The target is a GIY-YIG nuclease family protein from unclassified Armatimonadota.

Target sequence: MRRGSYQLLIRLDRNETIPVGKLGAFEFPAGFYVYTGSAMKGLDARVARHLSKTKRFHWHIDFLLERSVIIRYAIEESSIRRECEINAATLALPGARVVAEGFGSSDCRCRTHLVHFETEPELGLEGWNAGNTHGRQPL

Starting minibinder sequence: QEPPEEDVLGLILMLLDDESVDDLIEYAKQIGFDFTGNYLENFRRQLERFAEKYGLSDEDVKEAFENFEKFAEEFIRRNQ

All structures and binding effects described here are computed predictions, and none has been measured.

## Variant 1

The binder's first helix takes two mutations, Gly10 to Tyr and Asp17 to Glu. Gly10 grazes the target's Arg49 and Trp59, and Asp17 forms a salt bridge with target Arg46. Does this variant bind more tightly than the starting design?

Prediction: No, far less tightly, and the starting design remains the running best. The binder can no longer be placed reliably on the target. A tyrosine ring may not fit where glycine sits, although the effects of the two mutations cannot be separated.

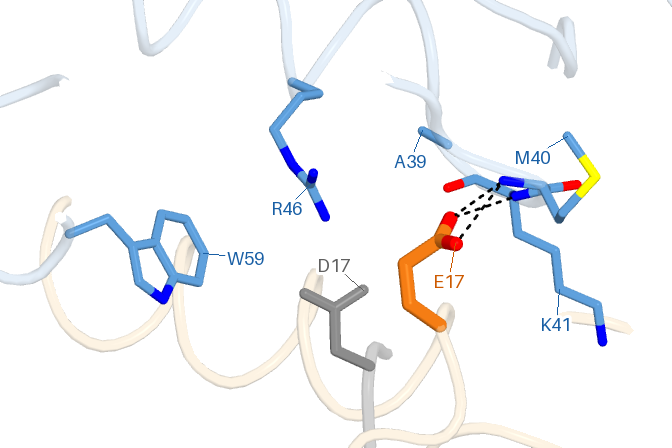
Asp17 to Glu, with the old side chain in gray, the new one in orange, and target residues including Lys41, Arg46 and Trp59 in blue. Dashes in these pictures mark polar contacts in a single prediction; the description keeps to bonds found in a majority of the models.

## Variant 2

The binder's first helix changes Glu6 to Met and Val8 to Leu. Glu6 rests against target Ser52, while Val8 has no lasting target contact. How does this pair alter the interaction?

Prediction: The interaction is greatly enhanced, and this variant becomes the running best. Met6 keeps the Ser52 contact and also lies against target Arg49, which binder Leu9 gives up. Leu8 makes no steady contact. Methionine's flexible, nonpolar chain plausibly suits the hydrocarbon stretch of arginine, while leucine may favor the helix, so either mutation could contribute.

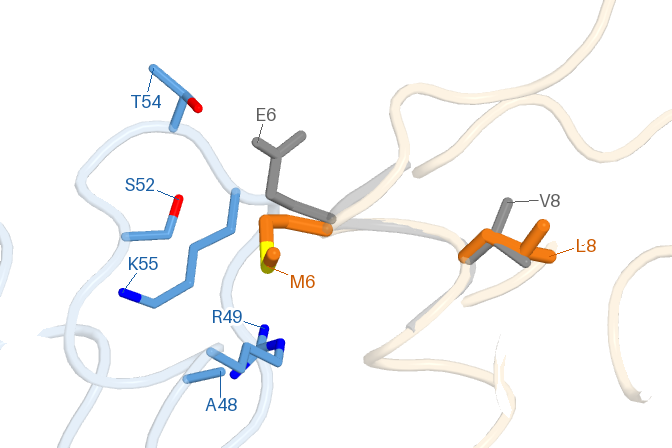
Glu6 to Met and Val8 to Leu, with target residues including Arg49 and Ser52.

## Variant 3

Phe33 lies in a binder loop and has no steady contact with the target. Does changing Phe33 to Met lose or gain affinity relative to the running best?

Prediction: Neither gain nor loss to speak of, so Phe33 stays. Methionine does not engage the target either, which probably explains why this nonpolar exchange matters little.

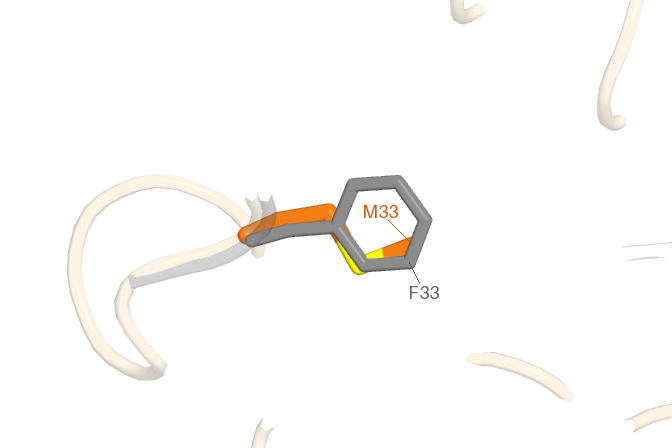
Phe33 to Met, with no target residue near enough to draw.

## Variant 4

Ile31, in the binder's second helix, leans on target Arg56. Good or bad for binding: Ile31 to Tyr?

Prediction: Bad, by a wide margin, and the running best stands. Tyr31 only brushes Arg56, and binder Tyr27 loses its hydrogen bonds to target Arg49 and the Arg56 backbone. The long aromatic side chain may fit poorly in isoleucine's place, shifting how this helix meets the target loop.

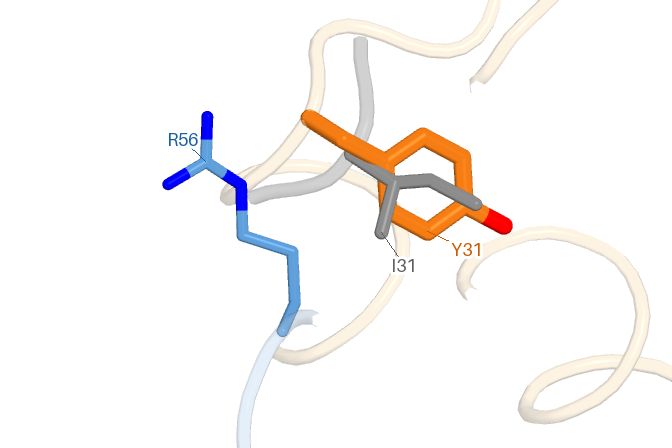
Ile31 to Tyr beside target Arg56.

## Variant 5

In the binder's first helix, Leu13 nestles among the target's Ala45, Arg46, Arg49 and Trp59, and Asp17 pairs with the charge of Arg46. Could Leu13 to Met with Asp17 to Gln give the binder a tighter hold?

Prediction: No, a much looser hold, and neither mutation is kept. Met13 loses Ala45 while retaining the other contacts, and Gln17 merely skims Arg46 and Trp59. A neutral amide cannot replace the salt bridge, and methionine may fill this hollow less snugly, but the share of each is unknown.

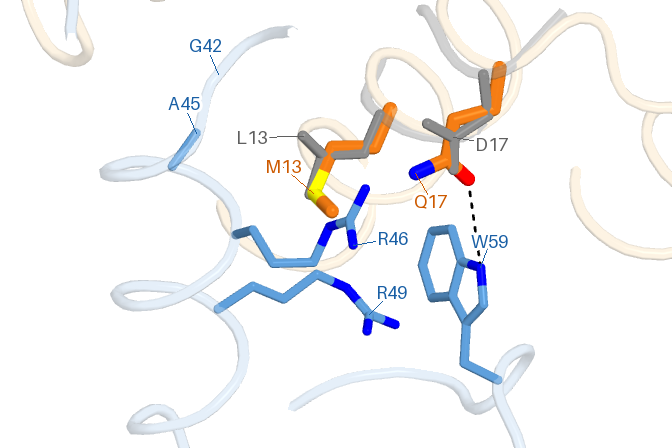
Leu13 to Met and Asp17 to Gln, with target Gly42, Ala45, Arg46, Arg49 and Trp59.

## Variant 6

Gly10 of the binder's first helix lightly touches target Arg49 and Trp59, and Leu16 of the same helix lies against target Lys41. Is binding impaired by Gly10 to Ala with Leu16 to Glu?

Prediction: Yes, severely impaired, so the running best is unchanged. Ala10 presses on Arg49 and Trp59, and Glu16 touches Lys41 without forming a salt bridge. Binder Leu13 loses its packing on Arg49, binder Tyr27 its hydrogen bond to that residue, and binder Ser57 its contact with target Met1. Even an added methyl group may push the helix outward, though losing leucine's nonpolar surface could also be responsible.

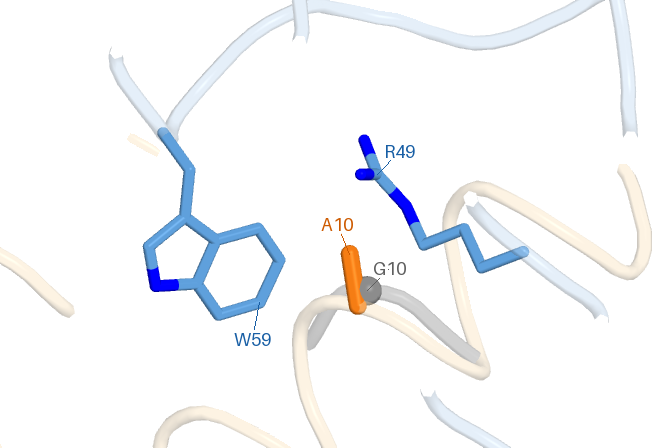
Gly10 to Ala beside target Arg49 and Trp59.

## Variant 7

Phe50 sits in the binder's third helix without any lasting target contact. Does the Phe50 to Leu variant bind more tightly than the running best does?

Prediction: Yes, more tightly, and Leu50 joins Met6 and Leu8 in the running best. Leucine has no steady target contact either, so the contacts do not explain the gain. A change in how the binder's own helices pack is one possibility.

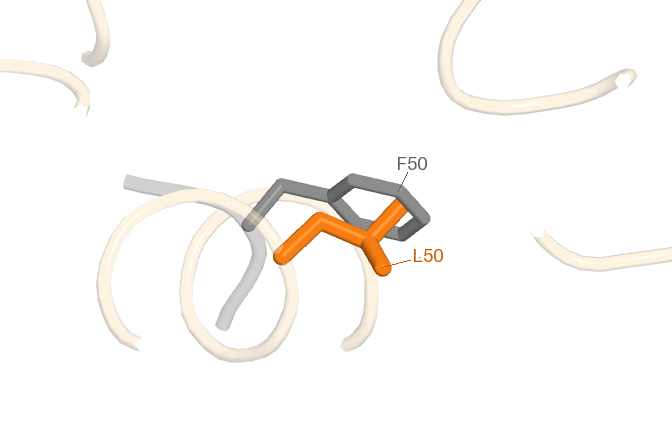
Phe50 to Leu, with no target residue close enough to appear.

## Variant 8

Binder Leu13, in the first helix, now contacts target Ala45, Arg46 and Trp59, while binder Ile31, in the second, contacts target Arg56. How does combining Leu13 to Ala with Ile31 to Val alter the interaction?

Prediction: The interaction is greatly diminished, and both mutations are dropped. Ala13 reaches only Trp59, whereas Val31 still meets Arg56. Binder Leu9 loses Ala45 and binder Tyr27 its hydrogen bonds to the target, although the backbone of binder Gln30 gains one to Arg56. A gap left by the smaller residue at position 13 is a likely cause, but valine may contribute.

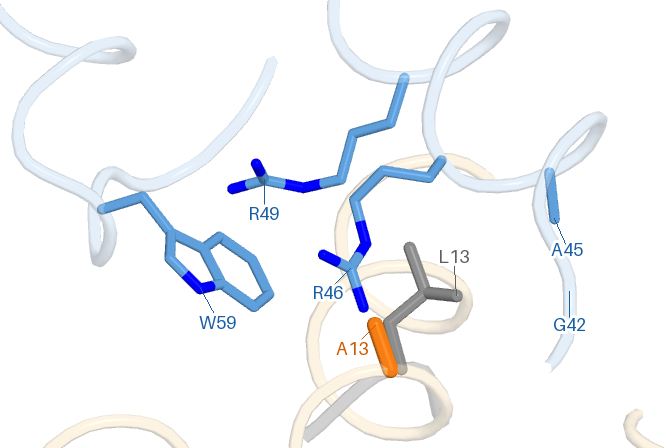
Leu13 to Ala, with target residues including Ala45, Arg46 and Trp59.

## Variant 9

Leu9, in the binder's first helix, sits against target Ala45. Is affinity lost or gained on changing Leu9 to Tyr?

Prediction: A great deal of affinity is lost, and Leu9 stays. No dependable bound arrangement emerges, so there are no new contacts to interpret. Alanine's small side chain lets the target helix come close, which may leave too little room for a rigid ring.

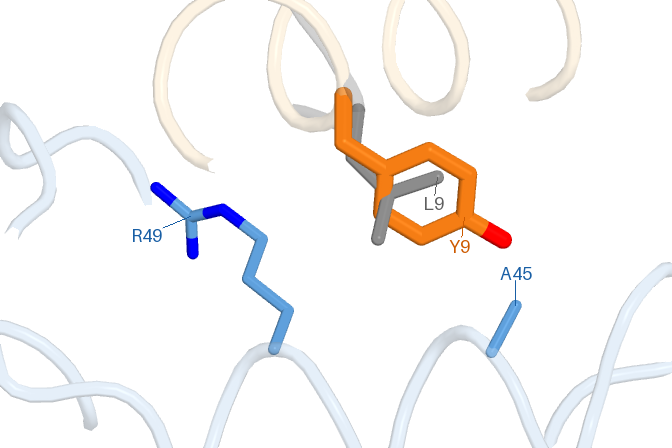
Leu9 to Tyr, with target Ala45 and Arg49.

## Variant 10

Asp7, in the binder's first helix, lies against target Arg56 and hydrogen-bonds to its backbone. Good or bad for binding: Asp7 to Glu?

Prediction: Very bad, and Asp7 is retained. Glu7 still touches Arg56 and gains a salt bridge with it, but the backbone hydrogen bond disappears, as do the hydrogen bonds from binder Tyr27 to the target. The charge is unchanged, so length probably matters: aspartate seems to hold its carboxylate at a distance that suits the loop's backbone.

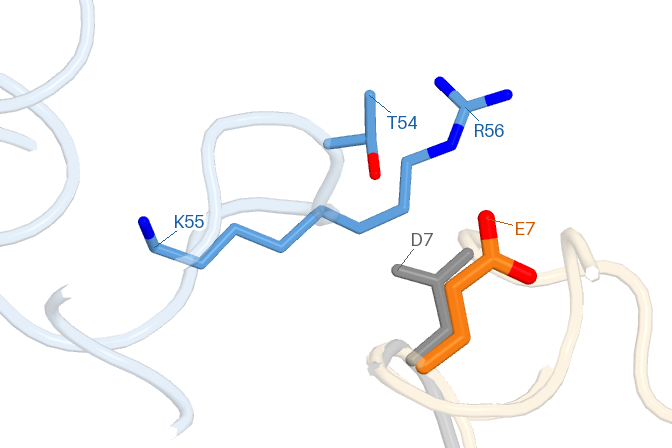
Asp7 to Glu, with target Thr54, Lys55 and Arg56.

## Variant 11

Tyr54, in the binder's third helix, covers Ala45 and Ala48 on the target helix. Could Tyr54 to Asn give the binder a tighter hold?

Prediction: No, a looser hold, and Tyr54 stays. Asn54 keeps the Ala45 contact and forms a backbone-to-backbone hydrogen bond with it, but no longer reaches Ala48. A broad ring likely buries these alanine methyl groups better than a short polar side chain can.

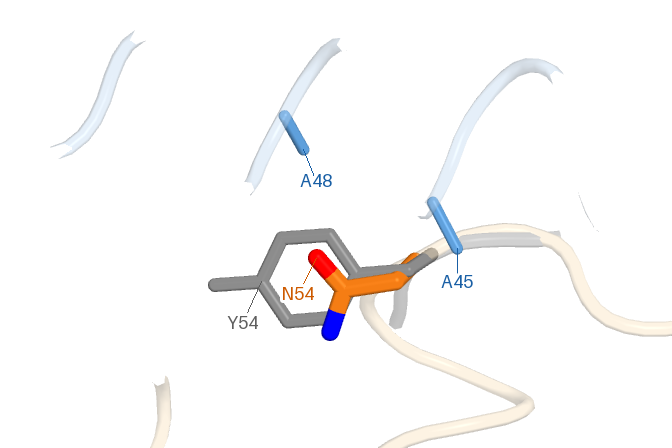
Tyr54 to Asn beside target Ala45 and Ala48.

## Variant 12

Tyr27, in the binder's second helix, packs against target Arg56 and His58 and hydrogen-bonds to target Arg49 and the Arg56 backbone. Is binding impaired by Tyr27 to Phe?

Prediction: No, it is roughly preserved, and the running best keeps Tyr27. Phe27 retains the packing but, lacking a hydroxyl, loses the hydrogen bonds. The ring therefore appears to be the useful part, and the loss of these bonds in earlier variants may be more a symptom of poor fit than its cause.

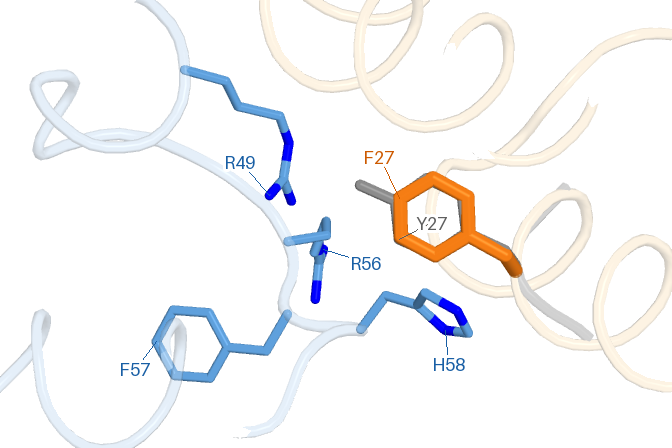
Tyr27 to Phe, with target Arg49, Arg56, Phe57 and His58.

## Variant 13

Glu26, in the binder's second helix, forms a salt bridge with Lys22 in a target loop. Does the Glu26 to Asp variant bind more tightly than the running best does?

Prediction: No, about as tightly, and the mutation is not carried forward. The shorter Asp26 has no steady target contact. The bridge seems to add little, perhaps because water satisfies these charges nearly as well as they satisfy each other.

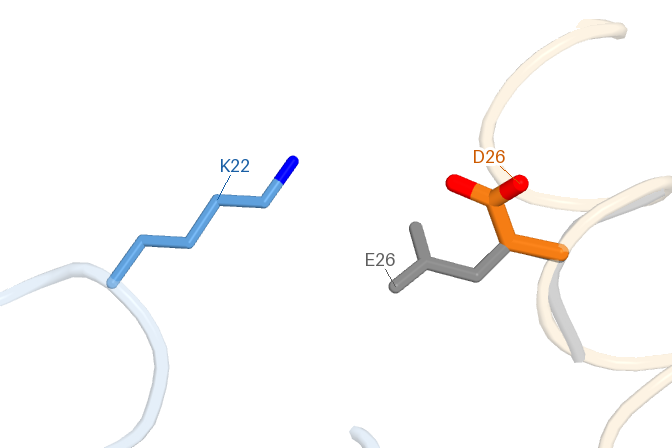
Glu26 to Asp, with target Lys22.

## Variant 14

Asp17 in the binder's first helix and Glu26 in its second form salt bridges with target Arg46 and Lys22, respectively. How does Asp17 to Gly together with Glu26 to Asp alter the interaction?

Prediction: The interaction is diminished, and the running best stands. Neither new residue keeps hold of the target, though binder Asp23 now touches target His58. Since Glu26 to Asp alone changes little, Gly17 is the likely cause. It gives up the Arg46 bridge, and its flexibility may also weaken the helix.

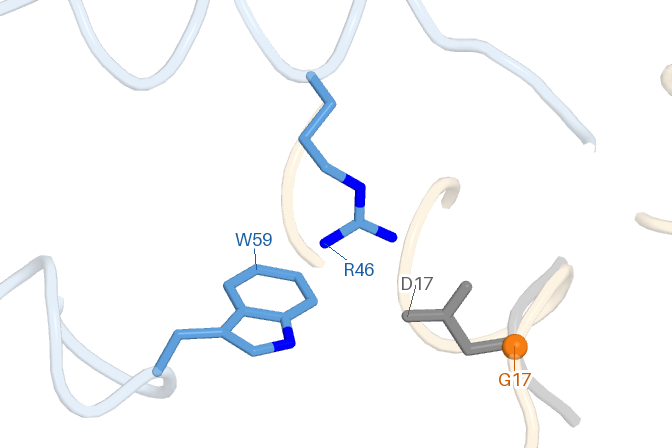
Asp17 to Gly, with target Arg46 and Trp59.

## Variant 15

Met6, in the binder's first helix, rests on target Arg49 and Ser52, and Leu56, in a binder loop, grazes target Gly42 and Ala45. Does Met6 to His with Leu56 to Thr lose or gain affinity?

Prediction: It loses affinity, and neither mutation is adopted. His6 touches and hydrogen-bonds to Ser52, but trades packing on Arg49 for a hydrogen bond from its own backbone. Thr56 only brushes target Met1. Binder Leu13 gains contact with Gly42, while binder Leu9 and Glu63 stop packing against target Ala45 and Lys41, respectively. Polar bonds may be a poor substitute for nonpolar contact here, though either mutation could be responsible.

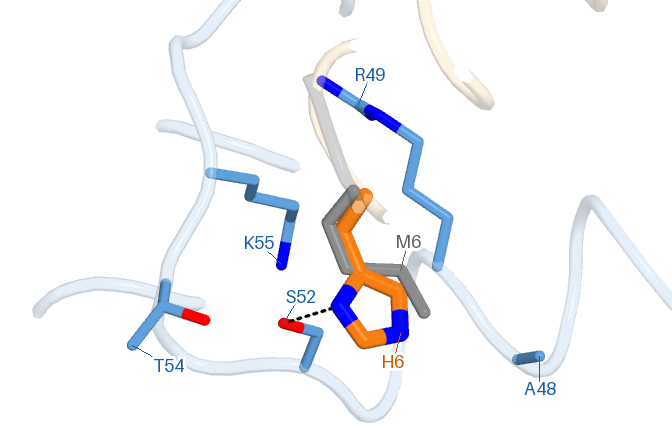
Met6 to His, with target residues including Arg49 and Ser52.

## Variant 16

Leu13, in the binder's first helix, fits against target Ala45, Arg46 and Trp59. Good or bad for binding: Leu13 to Gln?

Prediction: Bad, so Leu13 remains. Gln13 keeps Arg46 and Trp59 but loses Ala45, as methionine and alanine do. This single mutation suggests that the site prefers a branched, nonpolar side chain that spans from the target helix to the tryptophan.

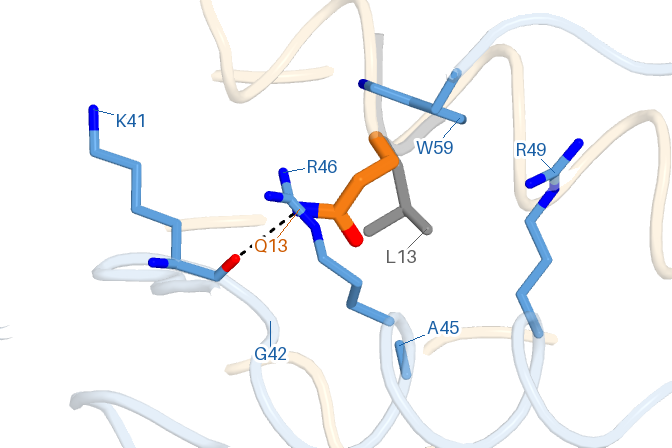
Leu13 to Gln, with target residues including Ala45, Arg46 and Trp59.

## Variant 17

In the binder's first helix, Met6 contacts target Arg49 and Ser52, and Met14 lies against target His58 and Trp59. Could Met6 to Trp with Met14 to Leu give a tighter hold?

Prediction: No, a far looser hold, and both methionines stay. Trp6 keeps the old contacts, adds target Ala48, and hydrogen-bonds to Ser52 and, through its backbone, to Arg49. Leu14 still meets His58 and Trp59. However, binder Glu19 loses His58 entirely, and binder Tyr27 loses its bond to the target's Arg56 backbone. Either the bulky tryptophan or the branched leucine may unsettle the fit along this target loop.

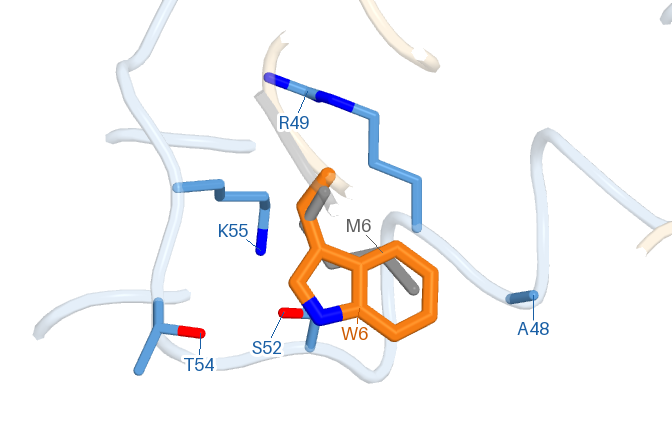
Met6 to Trp, with target residues including Ala48, Arg49 and Ser52.

## Variant 18

Leu16, in the binder's first helix, lies alongside target Lys41. Is binding impaired by Leu16 to Gln?

Prediction: Yes, impaired, and Leu16 is kept. Gln16 still touches Lys41, but binder Glu63 no longer packs against it. Leucine probably suits lysine's hydrocarbon stem better than a polar side chain does, which would also fit the result with Glu16 in variant 6.

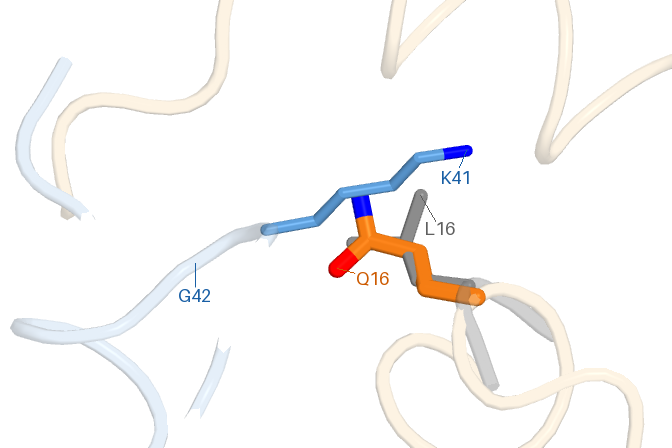
Leu16 to Gln, with target Lys41 and Gly42.

## What the target wants

The best design overall is variant 7, which carries Glu6 to Met, Val8 to Leu and Phe50 to Leu. It is predicted to bind far better than the starting design, and its interface is modelled with confidence.

Final sequence: QEPPEMDLLGLILMLLDDESVDDLIEYAKQIGFDFTGNYLENFRRQLERLAEKYGLSDEDVKEAFENFEKFAEEFIRRNQ

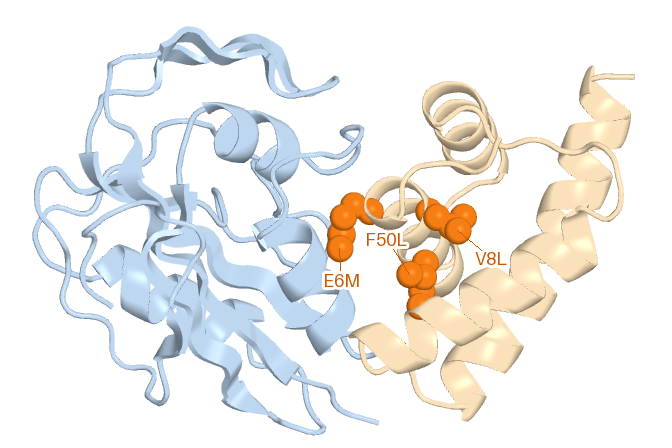
The final complex, with the target in pale blue, the binder in pale orange, and side chains that differ from the start as orange spheres.

The predictions favor a closely fitted, largely nonpolar face on the binder's first helix: Leu9 against target Ala45, Leu13 among target Ala45, Arg46 and Trp59, and Leu16 along target Lys41. Binder Met6, Leu8, Gly10 and Met14 belong to the favored design too, though they are only changed in pairs. Short acidic side chains flank this face, with binder Asp7 reaching the target's Arg56 backbone and binder Asp17 pairing with target Arg46.

Elsewhere on the binder, the predictions favor Ile31 against target Arg56, a broad ring at position 54 over target Ala45 and Ala48, and leucine at position 50, away from direct contact. Either tyrosine or phenylalanine serves at position 27, and the salt bridge to target Lys22 appears dispensable.

They disfavor tyrosine at binder positions 9 and 31, polar replacements at 13, 16 and 54, a longer acid at 7, and probably added bulk at 10 or loss of the charge at 17. An extra hydrogen bond or salt bridge is not expected to help if it comes at the cost of the existing fit.